The site on this target, a minor capsid protein from Staphylococcaceae, posed a problem of mixed chemistry: a binder had to cover aromatic and aliphatic side chains while accommodating acidic and basic groups close by. The binder was a nanobody, numbered here sequentially along its chain. All structures and binding effects described were computed, not measured.

Target sequence: MIEDNLRLILIDNIDADMTWSVNHSTLKDDSVTVYNSGGDKPSSYEGVFESPQYQVIVKSSNYDKATDIANKIYHLLHKFSNERITVDYDTVQVDYKIYLITALHTPLLLGVNNDDVMEYSLNFKAEILKLSERLK

Starting nanobody: EVQLVESGGGVVQPGGSLRLSCAASGSISSFEVIAWYRQAPGKQRELVALIVRTDIIDSADSVKGRFTISRVNAKDTVYLQMNSLRPEDTALYYCYMKRDEYGRNVHYWGQGTLVTVSS

Predicted structure:
């Protein structure tokens, strides 16, 4: 999944003691979760441009940590460009090129939940080209 | 809402050059992706060259060094300069543009211009 590669990009570039996950949220402190939040329908053609959207949720009961990490993710991904990724699906590998990721807004404070955990939402749009696909 | 009209296709000998133009009926400065695609008979449509935003430019390996995409925002026009043309470049060439409209990705395609490379 492309969102798993986004998670890996975040891990590789942000030195933080956090739990990093995709498409599911653990109910614990100090977590970052990447969600696919929609976008274009799948294409049957190689070389078709797609513009998927992703949401990143940052949670921490350390309020300064939550804010710091949300800002780091924003500055890392806003205008992120020229990255080739390989996505493994069950029966195929697919190569993509990420031409650009743009933040849809600055980090959005959702508030503090009943367990005193601060939450930020970040939303991104990616411009991605499917390069090739091959059977495994 | 925006119409794309390609021109500049024709018949050319191998090694020749052509410049394709794509005139937009509105401003092209807001488009996030601008590209040329081509489709040869019996083949799938494939990307030839693209501009993402203003300054990310790329092209397919099969045309690198021979084809150059460019844009002139003041003319609302996109170009494809094709040099050192080969018979395998024979195809219908399409202009493509994409932008966000009201929270949705809207894709615009031209009708195509035919390029034939033959001796």
């Amino acid at each position: 999944m492309i969102e798993d590669n986004l998670r890996l990009i975040l891990i590789d570039n942000i030195d933080a003691d956090m739990t990093w996950s995709v498409n599911h949220s653990t109910l614990k402190d100090d977590s970052v979760t990447v969600y696919n939040s929609g976008g274009d329908k799948p294409s049957s053609y190689e070389g078709v441009f797609e513009s998927p959207q992703y949401q990143v949720i940052v949670k921490s009961s350390n309020y300064d940590k939550a804010t710091d990490i949300a800002n780091k993710i924003y500055h890392l991904l806003h205008k992120f460009s020229n990255e080739r990724i390989t996505v493994d699906y069950d029966t195929v590998q697919v190569d993509y090129k990420i031409y650009l990721i743009t933040a849809l807004h600055t980090p959005l404070l959702l508030g503090v939940n009943n367990d005193d955990v601060m939450e930020y939402s970040l939303n991104f749009k990616a411009e991605i080209l499917k390069l090739s696909e091959r059977l495994k | 809402e925006v119409q794309l009209v390609e021109s500049g296709g024709g018949v050319v000998q191998p090694g020749g050059s052509l410049r394709l133009s794509c005139a937009a009926s509105g401003s092209i400065s807001s488009f996030e992706v601008i590209a040329w695609y081509r489709q040869a008979p019996g083949k799938q449509r494939e990307l030839v060259a693209l501009i993402v935003r203003t300054d990310i430019i790329d092209s397919a390996d099969s045309v690198k060094g021979r084809f150059t995409i460019s844009r002139v925002n003041a003319k609302d026009t996109v170009y494809l300069q094709m040099n050192s043309l080969r018979p395998e470049d024979t195809a219908l060439y399409y202009c493509y543009m994409k932008r966000d409209e009201y929270g949705r990705n809207v894709h615009y395609w031209g009708q195509g211009t035919l390029v034939t490379v033959s001796s």

Each trial altered the parent sequence, meaning the best design up to that point, and was compared with it.

## Trial 1

V52A+R53E+I56F+Y96E was tested first. Binder Val52, Arg53 and Ile56 in CDR2 had gathered around target Leu100, while Tyr96 in CDR3 grazed target Phe49. The modelled interface deteriorated sharply, leaving no reliable pose. Lost hydrophobic packing was a plausible cause, although no single change could be blamed.

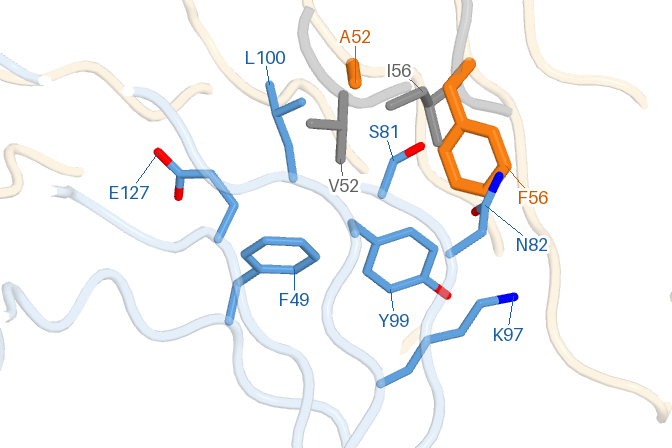
I56F and V52A laid onto the parent pose near target Phe49, Tyr99 and Leu100, with old side chains gray, new ones orange and target residues blue. Throughout, dashed lines are the polar contacts of just the one model drawn; the text counts only contacts that most of the models share.

## Trial 2

V33I+V52A+D58E+H107I altered two binder valines that lay against target Phe49, along with Asp58 and His107, partners of target Lys97 and Asp40, respectively. Predicted binding was far worse, and the placement was uncertain. Both trials containing V52A had failed, suggesting, without proof, that alanine was too small there.

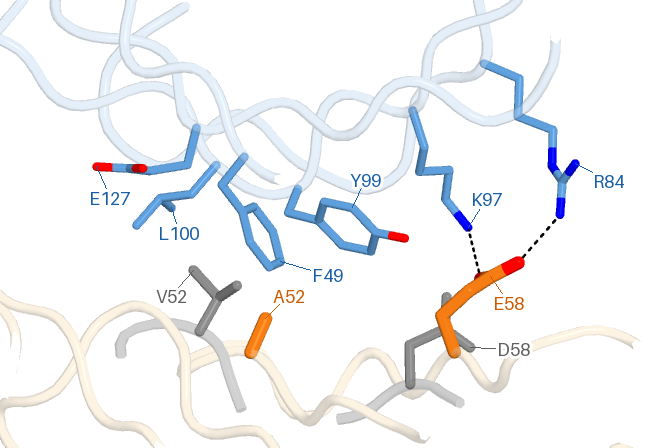
D58E and V52A near target Phe49, Lys97 and Tyr99.

## Trial 3

In V33S+G103F+N105D, binder Val33 had covered target Phe49, Gly103 had lacked a steady partner, and Asn105 had hydrogen-bonded to target Asp40 and Lys125. The variant was predicted to bind worse. Without a dependable pose, the cause remained unresolved.

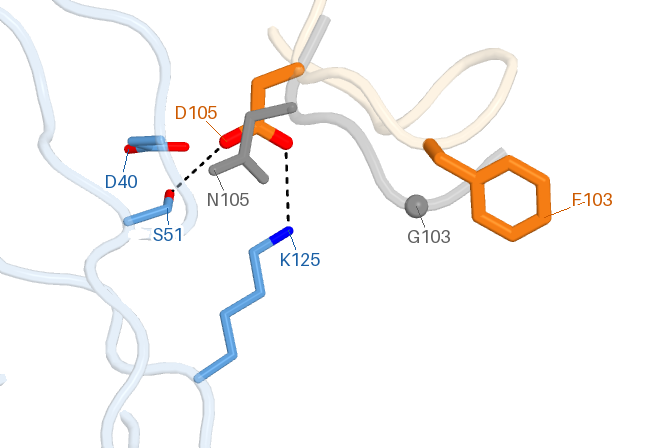
N105D and G103F near target Asp40, Ser51 and Lys125.

## Trial 4

I56V+D58S+D100K+N105H replaced binder Ile56 and Asp58, both against target Tyr99, and Asp100 and Asn105, both near target Lys125. A large deterioration followed, with no settled binding geometry. Serine could not preserve the salt bridge from Asp58 to target Lys97, one of several possible costs.

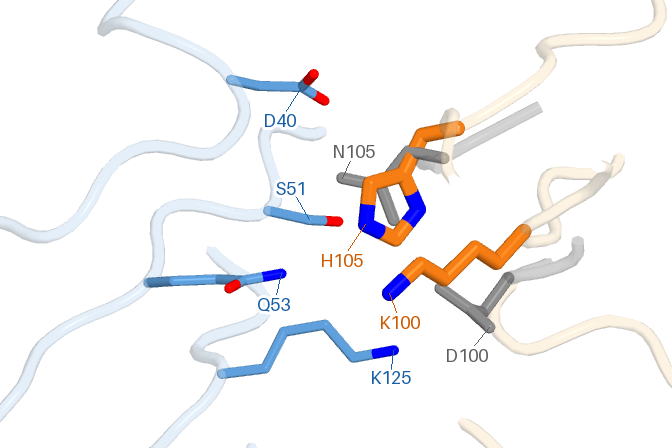
N105H and D100K near target Asp40 and Lys125.

## Trial 5

D100K alone reversed the charge of a CDR3 residue that had only brushed target Lys125. The model predicted much worse binding and could not place the nanobody reliably. Repulsion between the two lysines was the likely reason, and this change might have sufficed to spoil trial 4.

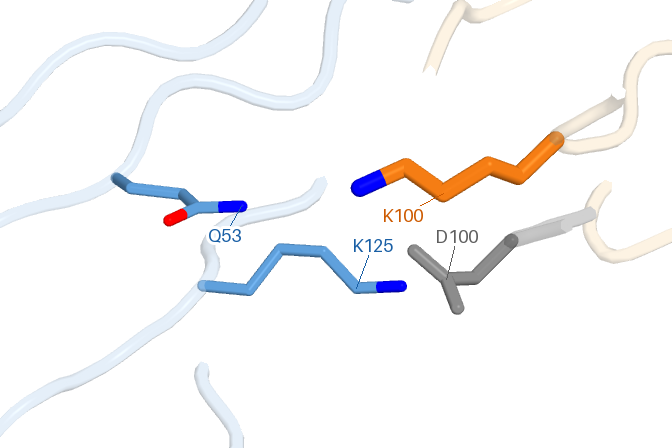
D100K beside target Gln53 and Lys125.

## Trial 6

I56W+D58E+N105D+H107N changed two binder residues resting on target Tyr99 (Ile56, Asp58) and two hydrogen-bonded to target Asp40 (Asn105, His107). The modelled interface deteriorated greatly, and no clear pose emerged. Tryptophan may have crowded the CDR2 patch, but its effect was not isolated.

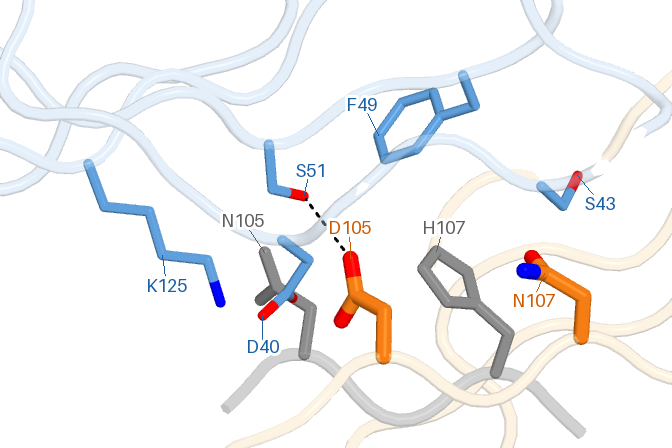
N105D and H107N near target Asp40, Ser51 and Lys125.

## Trial 7

R53E replaced a binder arginine that had leaned on target Leu100 and hydrogen-bonded to target Thr102. Predicted binding was essentially unchanged, so the parent sequence was retained. Glu53 kept the packing but lost the hydrogen bond, implying that neither this bond nor the positive charge mattered much.

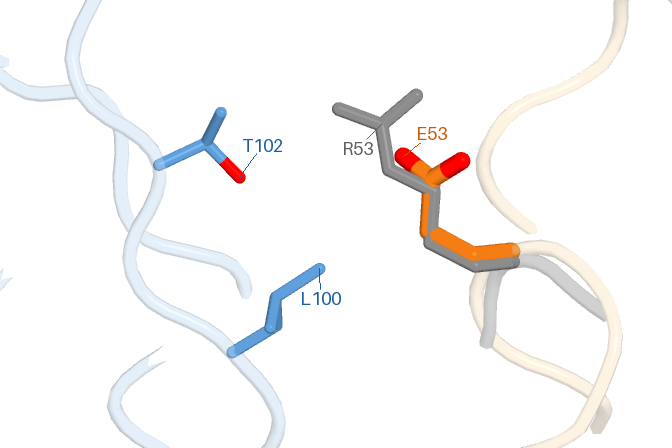
R53E beside target Leu100 and Thr102.

## Trial 8

E32F+I56L+N105Y removed binder Glu32 and Asn105, both polar partners of target Lys125, and reshaped Ile56 against target Tyr99 and Leu100. The result was a far worse modelled interface, with no trustworthy pose. Two aromatic rings may have been poor substitutes around the lysine.

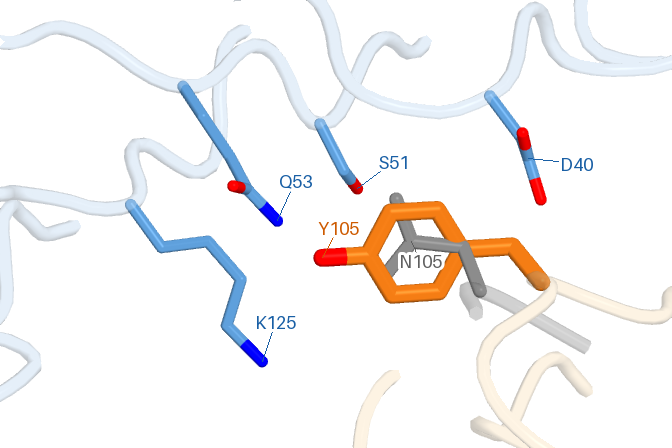
N105Y near target Asp40, Ser51 and Lys125.

## Trial 9

D58H exchanged the binder aspartate that had formed a salt bridge with target Lys97 and a hydrogen bond with target Tyr99. This variant was predicted to bind worse, and its position was poorly defined. Histidine lacks the negative charge and is bulkier, so it probably could not serve both partners.

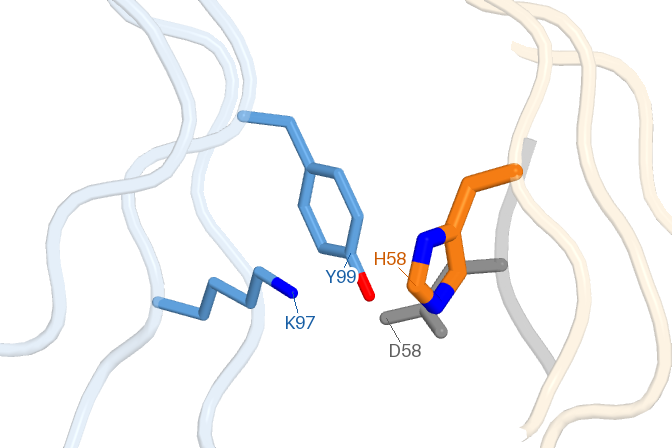
D58H beside target Lys97 and Tyr99.

## Trial 10

V33Y+I56W+K98Q enlarged binder Val33 and Ile56, which had met target Phe49 and Tyr99, respectively, and neutralized Lys98, the salt-bridge partner of target Glu127. The modelled interface deteriorated severely and yielded no reliable arrangement. Crowding, loss of the ion pair, or both could have been responsible.

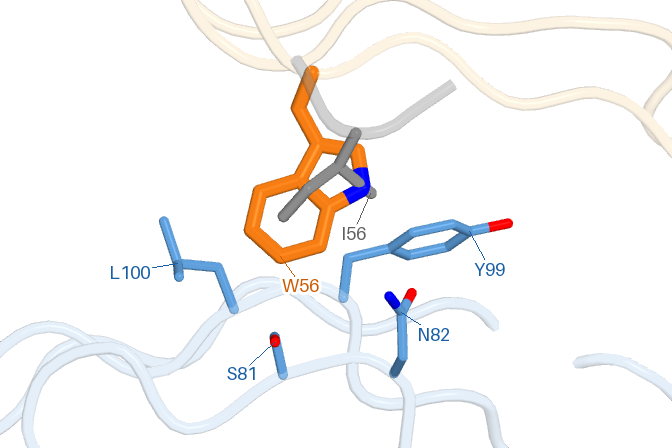
I56W near target Tyr99 and Leu100.

## Trial 11

L50V+R53G+D100T changed binder Leu50, set against target Phe49 and Tyr99; Arg53, against target Leu100 and Thr102; and Asp100, at the edge of target Lys125. The modelled interface improved, and this became the parent sequence.

Val50 kept both aromatic contacts, Gly53 only skimmed Leu100, and Thr100 hydrogen-bonded to Lys125. Binder Lys98 gained packing on Phe49 and moved clear of Lys125, although binder Leu47 and Val52 lost contact with target Leu129 and Phe49, respectively. Smaller side chains may have let the surfaces settle together, but credit could not be divided.

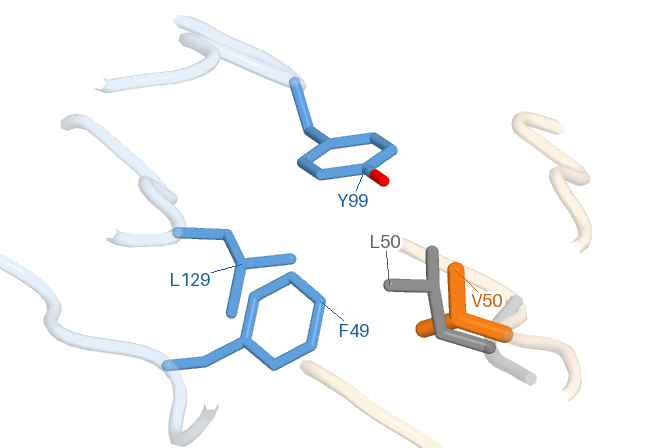
L50V near target Phe49, Tyr99 and Leu129.

## Trial 12

V33S+G53L+I56F+Y96F altered binder Val33 and Tyr96, neighbours of target Phe49, and Gly53 and Ile56, neighbours of target Leu100. Binding was predicted to be far worse, with no secure pose. Every variant with an aromatic residue at position 56 had fared badly, but so had those with valine or leucine, always alongside other changes.

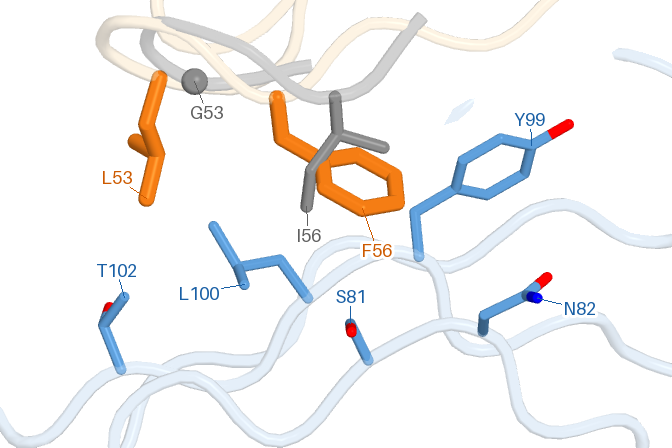
I56F and G53L near target Tyr99, Leu100 and Thr102.

## Trial 13

E32L+Y96L+R104I+N105K replaced binder Glu32, paired with target Lys125, and Asn105, hydrogen-bonded to target Asp40 and Ser51. Tyr96 and Arg104 had made only marginal contacts. The modelled interface deteriorated markedly, and the pose became uncertain. As in trial 8, losing the acid at position 32 may have contributed.

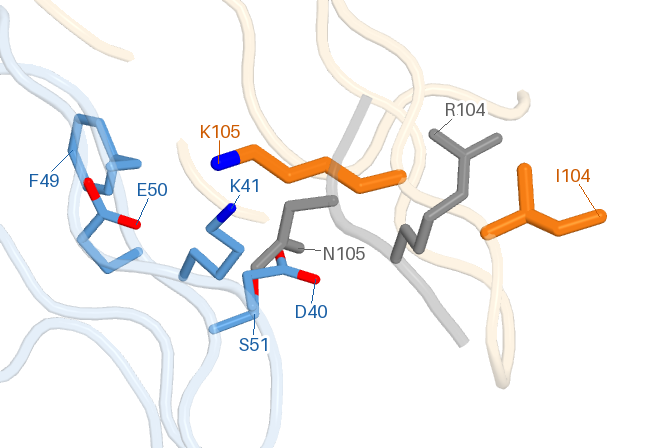
N105K and R104I near target Asp40 and Ser51.

## Trial 14

N105D alone converted the binder amide lying between target Asp40 and Ser51 into a carboxylate. The variant was predicted to bind better and was carried forward.

Asp105 kept a backbone hydrogen bond to Asp40 and bonded to both the side chain and backbone of Ser51. Binder Tyr96 gained packing on target Val48 and a hydrogen bond to the backbone of target Phe49. A carboxylate is a strong hydrogen-bond acceptor, which probably suited Ser51. The same change had appeared in trials 3 and 6, where its companions or the earlier parent sequence may have masked a benefit.

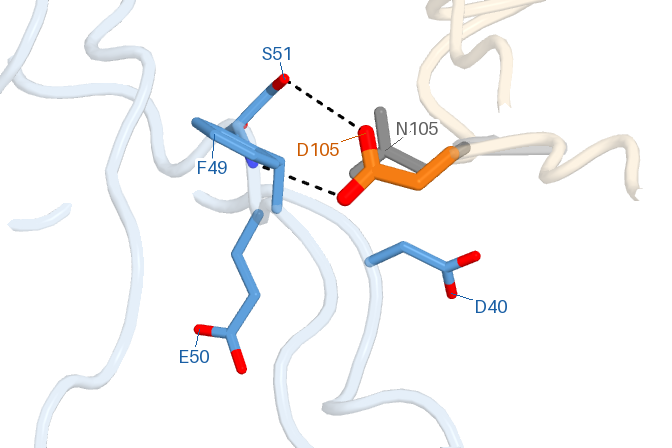
N105D beside target Asp40, Phe49 and Ser51.

## Trial 15

E32D+V33S+G103F+V106L shortened the binder acid paired with target Lys125 and made Val33, on target Phe49, polar. Gly103 had hardly reached target Gly39 and Asp40, and Val106 had no steady contact. The modelled interface improved, giving a new parent sequence.

Asp32 preserved the salt bridge, while Ser33 stayed on Phe49 and added a hydrogen bond to target Glu127. Phe103 bonded backbone to backbone with Asp40, and Leu106 remained unengaged. Binder Thr100 switched its hydrogen bond from Lys125 to target Ser51. The new bonds plausibly helped, but V33S had also featured in trials 3 and 12, and G103F in trial 3, so any benefit apparently depended on context.

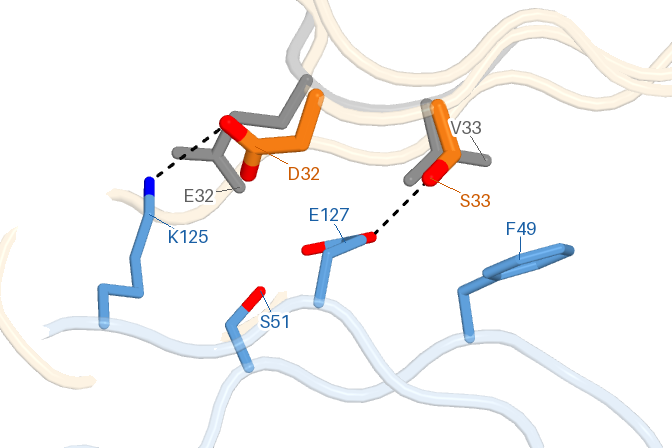
E32D and V33S near target Phe49, Lys125 and Glu127.

## Trial 16

S33R replaced the small CDR1 residue that touched target Phe49 and hydrogen-bonded to target Glu127. Predicted binding was much worse, and the change was discarded.

Arg33 formed salt bridges with target Glu46 and Glu127, yet binder Asp32 lost its bridge to target Lys125, Tyr37 its bond to target Gly47, and Tyr96 its packing on target Val48. The long side chain probably disturbed the surrounding fit at a cost greater than its new contacts repaid.

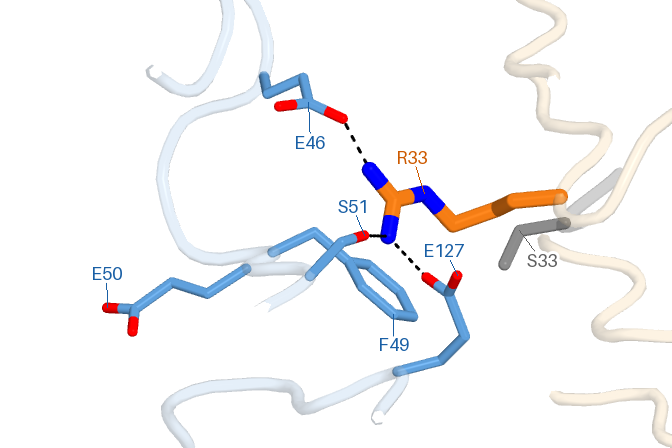
S33R near target Glu46, Phe49 and Glu127.

## What the predictions favored

The best design came from trial 15 and carried E32D+V33S+L50V+R53G+D100T+G103F+N105D+V106L. It was predicted to bind far better than the starting nanobody, with a confidently modelled interface.

Final nanobody: EVQLVESGGGVVQPGGSLRLSCAASGSISSFDSIAWYRQAPGKQRELVAVIVGTDIIDSADSVKGRFTISRVNAKDTVYLQMNSLRPEDTALYYCYMKRTEYFRDLHYWGQGTLVTVSS

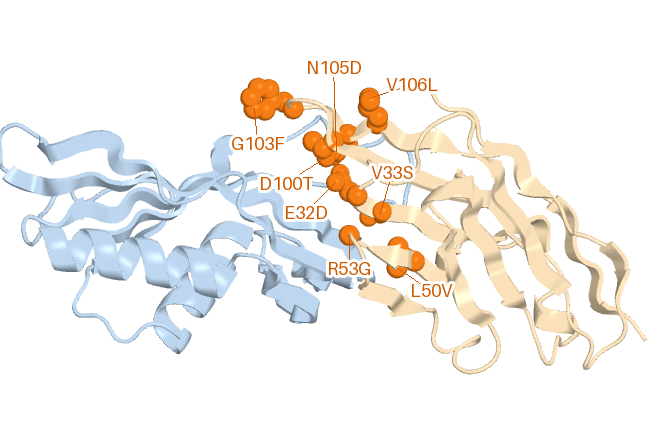
The whole final complex, with the target pale blue, the binder pale orange and the changed side chains as orange spheres.

The predictions favored compact aliphatic binder residues (Val50, Val52 and Ile56) over target Phe49, Tyr99 and Leu100, with binder Tyr37, Tyr96 and Trp109 along the target loop from Tyr45 to Phe49. Around this packing, charges were matched: binder Asp58 to target Lys97, Asp32 to target Lys125, and Lys98 to target Glu127. Small polar groups suited the remaining sites, with binder Ser33 bonding to target Glu127 and Thr100 and Asp105 to target Ser51. Binder position 53 appeared tolerant.

The clearest changes to avoid, each tested alone, were lysine at binder position 100, histidine at 58 and arginine at 33. Aromatic residues at 56, alanine at 52 and loss of the acid at 32 also looked unfavorable, though only in combination with other changes.